# Fitting a minibinder to an ArsR family regulator

This site poses two chemical problems at once. It offers aromatic and aliphatic side chains that a binder can cover, and it surrounds them with lysines, an arginine, an aspartate and exposed backbone, all of which give up water when a partner arrives. The target is an ArsR family transcriptional regulator from a Candidatus Aminicenantes bacterium, and the binder has 94 residues.

Target sequence: MSFDDSIKELEKTYETGLYRADRIRKTLSENPRLRKTFAQLLILSCARFGEIHQKVFVSRKTCYSHLYQLMELGLAKQIAVMDLWNKKNLDKEQIIVLRKFKDWTSKMADKQVNYFAAQTHYFLLTELGKNPEIVDWVVKLEKEYKNS

Starting binder: MKKVKSFLDQLIKDVKNGHSALFAAVMFYVYHKAIERRIKKYATPEDREEIRKRLEELKKEVKKAAKEEGIEDDQEMEDFEEAMKKLEKVLDED

This is the structural model for those sequences.
């Protein structure tokens, strides 16, 4: 099933799906640094901003811009630890975020774990962003970029 | 001490209202050393008694909810119990 076919299978949003597919293709094709941010988020699977930024060679402003572009395209999302406070049931992604937060804070000096630590947020790929057809297509673009 | 009591009260309230016991256990674990430092530095005997009552209630409610959620054997519950014991010990060392 091709990238375009995967998007088309979203019956209710067929016209929206074609538009989104075109936008994804255009945006990722034109921006190799954005593709690197996407690839790092895929590798990390669930990461704080700083963890992503230290793996890419762009300014902090540009890295935030990349993450928000991926979110606007529907490829990424963010989860703030504080937003989990009022949840009756945590889904798998929310549990992953909570466990990563516990691990990260356990490595901090005791004085650094403060009230504001729970304002930390994590970036993740959506189901669309993890779609094998999109991922394979991005890999293909990266091979072409390296060979050019 | 107001912030410590409020934090514990919020966790108790959330668990009683059916919010995630896993979340409550993790948040308690994350902040328990900060709570310990504040107890040692600022807590009056009255504060210590008020905190002890809150810890007892939190432990009861988290254990009950963790059983209902099927997570009582998870690592996070073991960590919660360890942190609880550390704070209880600090309260007793007056």
């Amino acid at each position: 099933m091709s990238f375009d076919d995967s998007i088309k299978e979203l019956e209710k949003t067929y016209e929206t799906g074609l538009y989104r597919a075109d936008r994804i293709r255009k945006t990722l094709s034109e921006n190799p640094r954005l593709r690197k941010t996407f690839a790092q988020l895929l590798i990390l699977s669930c990461a704080r901003f700083g963890e992503i930024h230290q793996k890419v060679f762009v300014s902090r402003k540009t890295c935030y811009s990349h993450l928000y572009q991926l979110m606007e395209l529907g490829l990424a999302k963010q989860i703030a630890v504080m937003d989990l406070w009022n949840k009756k049931n945590l889904d798998k992604e929310q549990i992953i975020v909570l466990r990563k937060f516990k691990d990260w804070t356990s490595k901090m000096a005791d004085k650094q774990v403060n009230y504001f630590a729970a304002q930390t947020h994590y970036f993740l790929l959506t189901e669309l962003g993890k779609n094998p057809e999109i991922v394979d297509w991005v890999v293909k673009l990266e091979k072409e970029y390296k060979n050019s | 001490m107001k912030k410590v009591k409020s934090f514990l009260d919020q966790l108790i309230k959330d668990v009683k209202n059916g919010h995630s016991a896993l979340f409550a256990a993790v948040m308690f674990y994350v902040y328990h050393k900060a709570i310990e430092r504040r107890i040692k530095k600022y807590a009056t005997p009255e504060d210590r008694e008020e905190i002890r009552k809150r810890l007892e209630e939190l432990k009861k409610e988290v254990k009950k909810a963790a059983k209902e959620e099927g997570i009582e054997d998870d690592q996070e519950m073991e960590d919660f119990e360890e942190a609880m014991k550390k704070l209880e010990k600090v309260l007793d060392e007056d």

All structures and outcomes here are computed predictions, and none is a laboratory measurement.

At the start, the binder's first helix gathers around target W85, and the following loop meets target N86 through L90. Its second helix runs from target I95 and L98 toward D110 and N114, while binder D74, E76 and D79 face target R99 and K102. Each step modifies the template, meaning the best design so far. Residues named here belong to the binder up to position 79 and to the target from 81 onward.

## V26→W/Y29→W/D79→N

In the V26→W/Y29→W/D79→N variant, predicted recognition of the target is much poorer, and no reliable binding geometry emerges. In the template, all three positions touch target K102, with V26 also against L98 and D79 supplying a salt bridge. Two indoles may crowd this spot just as the amide removes a complementary charge, but their effects cannot be separated. The template stays.

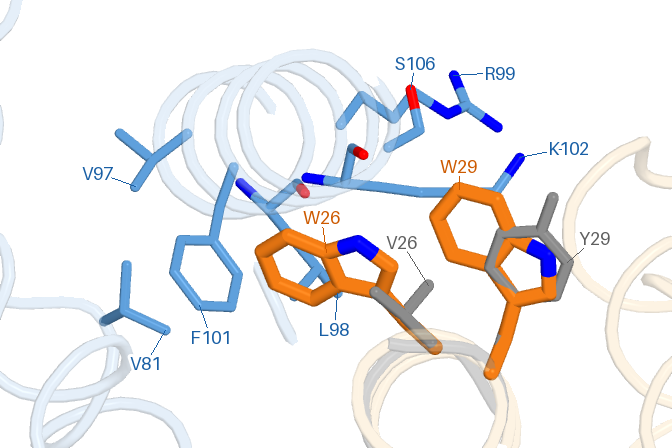
V26→W and Y29→W are laid onto the template's pose near target L98, F101 and K102, with old side chains gray, new ones orange and target residues blue. Only one of the repeated predictions is pictured each time, with dashes for its possible hydrogen bonds; the discussion ignores those that don't recur across predictions.

## H19→D/K33→R/D74→E

Introduced into the template, H19→D/K33→R/D74→E produces a predicted gain in binding. H19 rests against target N86 and K88, whereas D19 keeps the N86 contact and forms a salt bridge with K88. R33 and E74 preserve their predecessors' salt bridges to target D110 and R99. Binder N17 also gains a backbone hydrogen bond to K88, and E76 now touches K102.

A carboxylate beside K88 is an attractive explanation, though no variant tests it alone. All three substitutions carry forward.

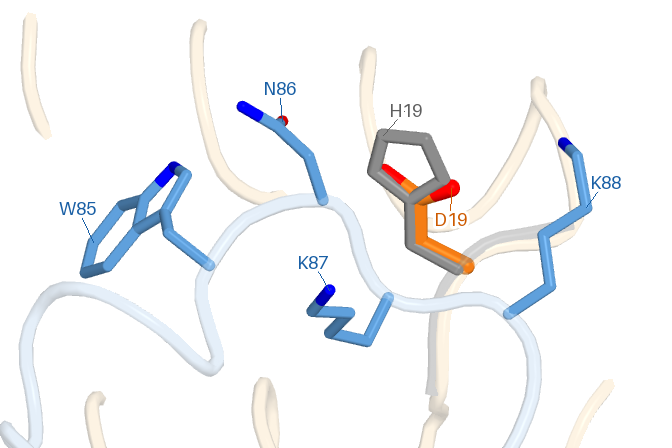
H19→D is shown beside target N86, K87 and K88.

## L22→P

The binder is modified through L22→P, and its predicted affinity falls sharply. L22, early in the second helix, covers target I95 and L98, but the proline variant has no dependable pose. Proline has less hydrophobic reach, lacks an amide hydrogen and restricts the backbone, so lost packing and altered helix geometry are both plausible causes. Leucine stays.

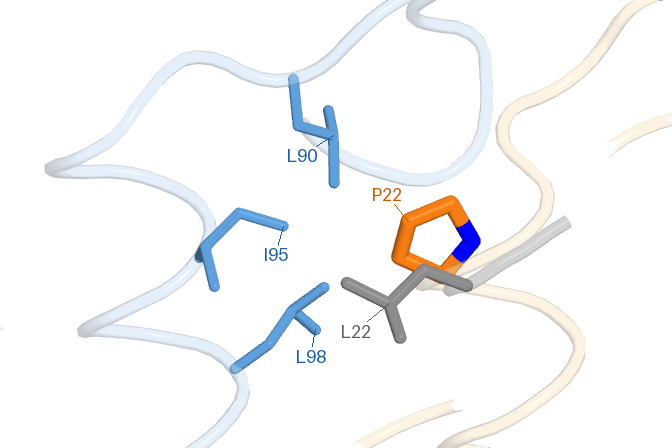
L22→P is shown with target L90, I95 and L98.

## F23→V

In the presence of F23→V, modelled binding appears essentially unaffected. The phenyl ring on the second helix spans target L84, W85 and L98, while valine touches L84 and L90. Contacts from binder Q10 to W85 and from S20 to L90 also disappear. A smaller hydrophobe apparently suffices, although the contacts do not explain why these losses cost so little. The template keeps F23.

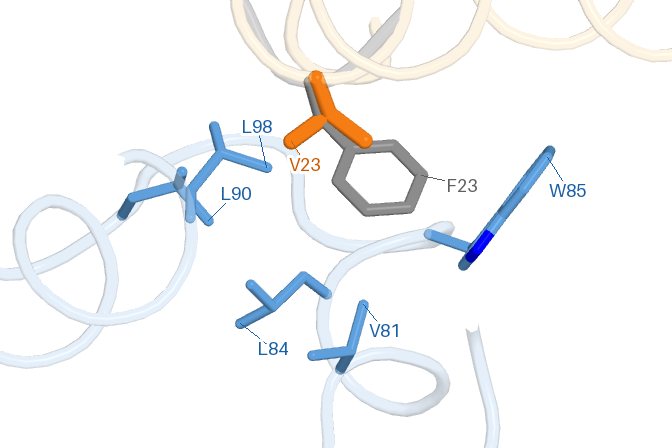
F23→V is shown among target L84, W85, L90 and L98.

## F7→Y/E74→K

With F7→Y/E74→K, predicted affinity is retained at about the template's level. Y7 lies against target W85 as F7 does. Reversing the charge at loop position 74 removes its salt bridge to target R99, but neighboring D73 takes over. E76 adds a salt bridge to K102, while D79 loses its packing there. The acidic cluster seems able to redistribute its work. Neither substitution is adopted.

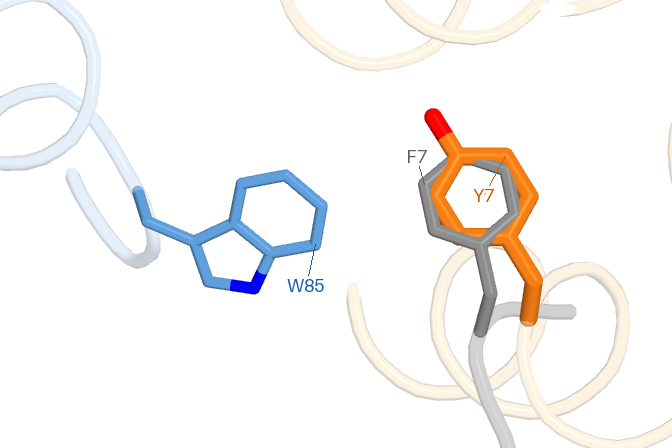
F7→Y is shown next to target W85.

## Y31→N

Computationally, the binder carrying Y31→N binds far less favorably than the template. Y31 extends from the second helix to target V113, N114 and Y115, and hydrogen-bonds to the backbone of N114 and A118. Asparagine only grazes N114, and a salt bridge gained between binder R37 and target D110 does not compensate.

This single substitution suggests that polarity alone is insufficient here: tyrosine offers both a broad ring and a hydroxyl at the end of a long reach. Y31 stays.

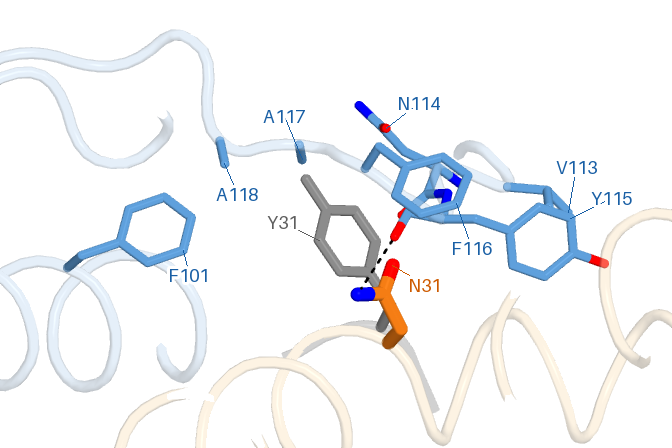
Y31→N is shown with target V113, N114, Y115 and A118.

## R33→L

In the R33→L variant, predicted recognition of the target is intact. Leucine still touches target D110 but cannot form arginine's salt bridge. R37, one helical turn along, forms one instead, which probably cushions the loss. Binder Y31 also gives up its hydrogen bond to A118. With no net advantage, the template keeps R33.

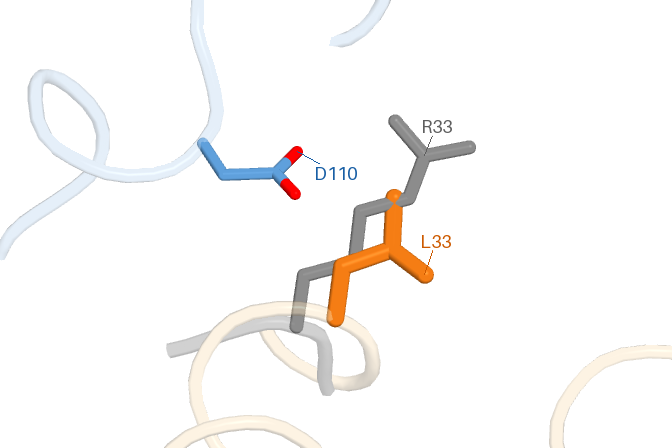
R33→L is shown beside target D110.

## S20→N/M27→Y/R37→F

Introducing S20→N/M27→Y/R37→F produces a large predicted loss in binding, leaving the complex without a credible arrangement. In the template, loop residue S20 touches target L90 and makes a backbone hydrogen bond with K87. M27 lies against W85, and R37 contacts D110 and bonds to its backbone.

Asparagine could disturb the loop, tyrosine may fit poorly where flexible methionine sits, and phenylalanine cannot donate a side-chain hydrogen bond. Any of these could contribute, and none is kept.

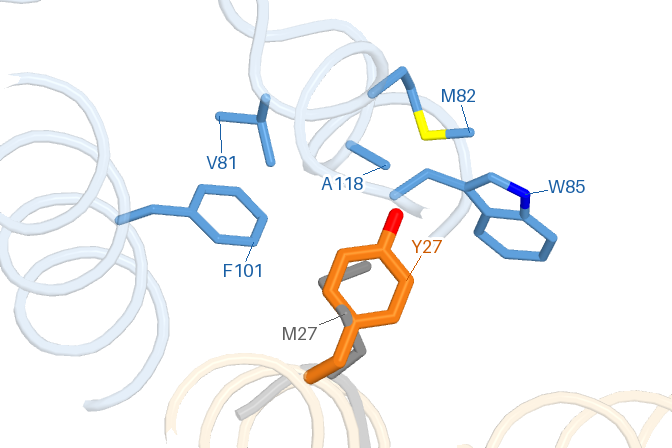
M27→Y is shown among target V81, W85 and F101.

## Y29→Q

With Y29→Q on the second helix, the binder's predicted affinity falls. Both side chains touch target K102, so the contacts alone do not explain the drop. An aromatic face may cover the lysine's methylene chain better, or interact favorably with its positive charge. Y29 stays.

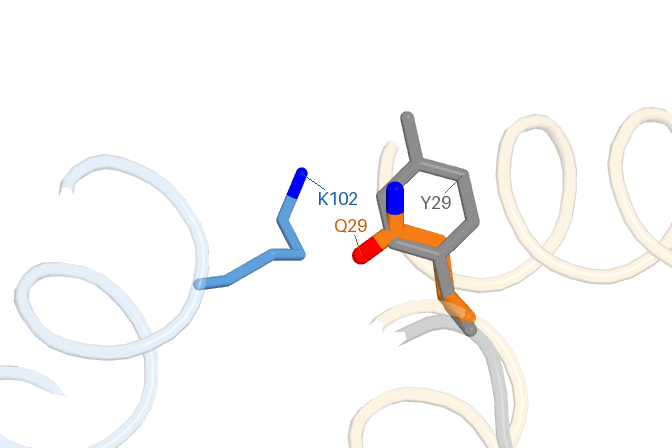
Y29→Q is shown against target K102.

## L11→R/Y31→W

In the presence of L11→R/Y31→W, modelled binding appears diminished. L11 on the first helix sits against target W85, which arginine scarcely reaches, and binder M27 loses its W85 contact too. W31 still touches N114 but lacks tyrosine's contacts with V113 and Y115 and its hydrogen bonds to the target backbone.

Together with the asparagine result, this is consistent with a need for tyrosine's particular shape and hydroxyl, although R11 may share the blame. The template is unchanged.

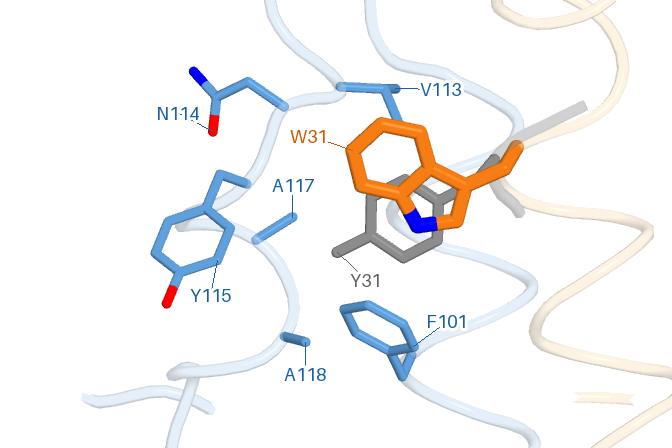
Y31→W is shown near target V113, N114, Y115 and A118.

## N17→H/S20→Y/R33→Y

For N17→H/S20→Y/R33→Y, predicted affinity is greatly diminished versus the template, with no trustworthy placement of the binder. N17 and S20 normally make backbone-mediated hydrogen bonds to target K88 and K87, and R33 pairs with D110.

Since leucine is tolerated at 33, the missing charge alone is an unlikely explanation. Both variants that enlarge S20 fare badly, hinting at limited room by the target loop, but both carry other substitutions. This set is discarded.

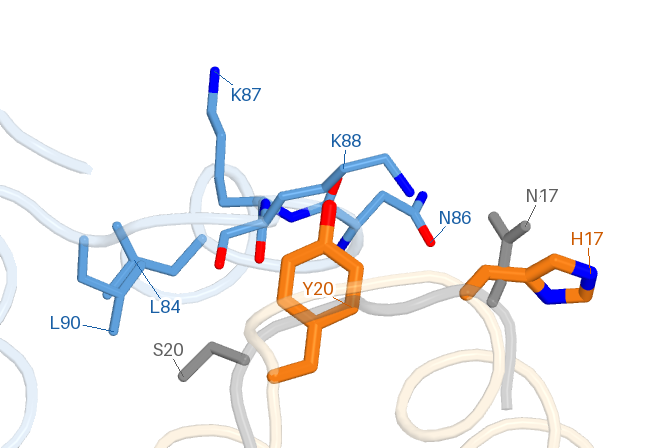
S20→Y and N17→H are laid onto the template's pose beside target N86, K87, K88 and L90.

## F23→V/R37→V

Computationally, the binder carrying F23→V/R37→V binds comparably to the template. V23 again trades target W85 and L98 for L90 while keeping L84, with the same losses at binder Q10 and S20. V37 hardly reaches D110 and loses the hydrogen bond to its backbone, and Y31 lets go of A118.

R37 thus looks dispensable, at least with R33 present, so losing its hydrogen bond probably does not explain the earlier S20→N/M27→Y/R37→F result. The template stays.

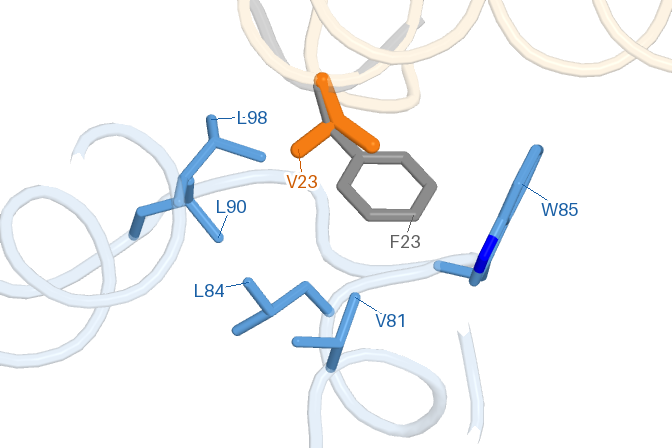
F23→V is shown with target V81, L84, W85, L90 and L98.

## N17→S/E74→Y/E76→Q

In the N17→S/E74→Y/E76→Q variant, predicted recognition is much poorer, and no convincing complex forms. In the template, E74 and E76 both pair with target R99, and N17 bonds through its backbone to K88. Losing the acid at 74 is tolerated in the lysine variant, so neutralizing both positions may exceed what the cluster can absorb. Tyrosine's bulk or the change at 17 could also matter. Nothing carries forward.

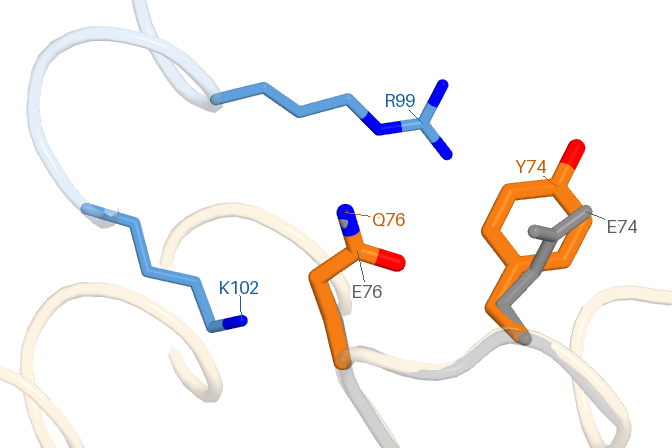
E76→Q and E74→Y are laid onto the template's pose near target R99 and K102.

## E76→D

Introduced alone, E76→D produces a predicted gain in binding. E76, on the fourth helix, touches target R99 and K102 but forms a salt bridge only with R99. Aspartate forms salt bridges with both. Being one methylene shorter, it plausibly holds the same charge in a better position, with less flexibility to surrender on binding. D76 enters the template.

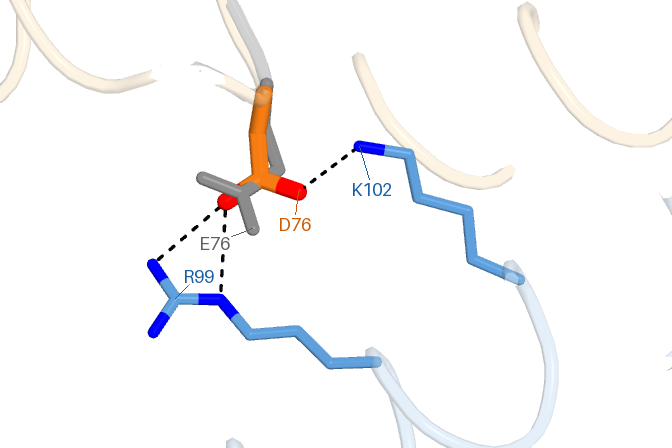
E76→D is shown with target R99 and K102.

## Q10→R/D14→S

The binder's first helix is modified through Q10→R/D14→S, and its predicted affinity rises. R10 lies against target W85 as Q10 does. D14 by now only brushes W85 and N86, and serine just brushes N86. Elsewhere, binder R37 gains contact with target K111, while M27 leaves W85.

These contacts offer no clear explanation. Arginine may interact well with the indole face, and serine may spare the cost of desolvating a poorly paired carboxylate, but neither is tested alone. Both are kept.

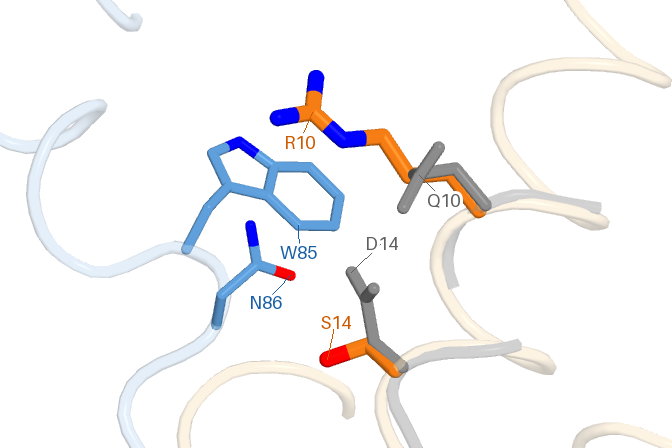
Q10→R and D14→S are shown beside target W85 and N86.

## The resulting design and what the target wants

The best design carries Q10→R/D14→S/H19→D/K33→R/D74→E/E76→D. It is predicted to bind far better than the starting binder, with a confidently modelled interface.

Final binder: MKKVKSFLDRLIKSVKNGDSALFAAVMFYVYHRAIERRIKKYATPEDREEIRKRLEELKKEVKKAAKEEGIEDEQDMEDFEEAMKKLEKVLDED

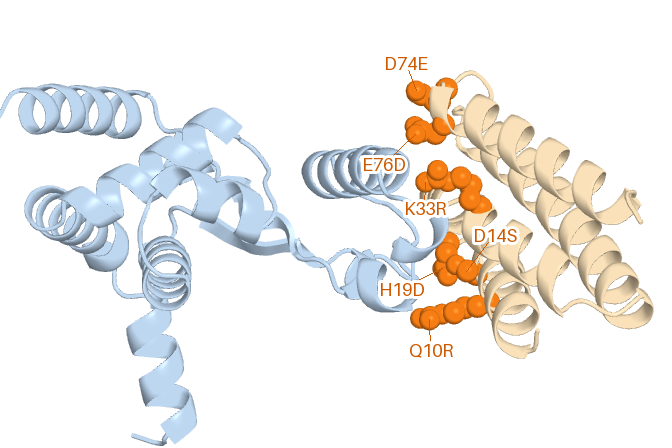
The whole final complex is shown with the target pale blue, the binder pale orange and the side chains that differ from the start as orange spheres.

The predictions favor a hydrophobic second helix, with L22 on target I95, V26 on L98, and M27 and V30 on F101. Single substitutions make the clearest case for leucine at 22, tyrosine at 29 against K102, and tyrosine at 31 reaching the backbone of N114 and A118. Position 23 accepts phenylalanine or valine. Target W85 is covered by an aromatic at 7, leucine at 11 and, in the best design, arginine at 10 with serine nearby at 14.

Around that core, the predictions favor acids facing the target's basic residues: D19 for K88, and a cluster for R99 and K102, with aspartate preferred over glutamate at 76. Near target D110, either R33 or R37 can be replaced while the other remains.

They argue against proline at 22, glutamine at 29 and asparagine at 31. More tentatively, because the evidence comes from combined substitutions, they discourage enlarging S20, crowding the second helix with bulkier aromatics, placing a charge at 11 and neutralizing several acids at once.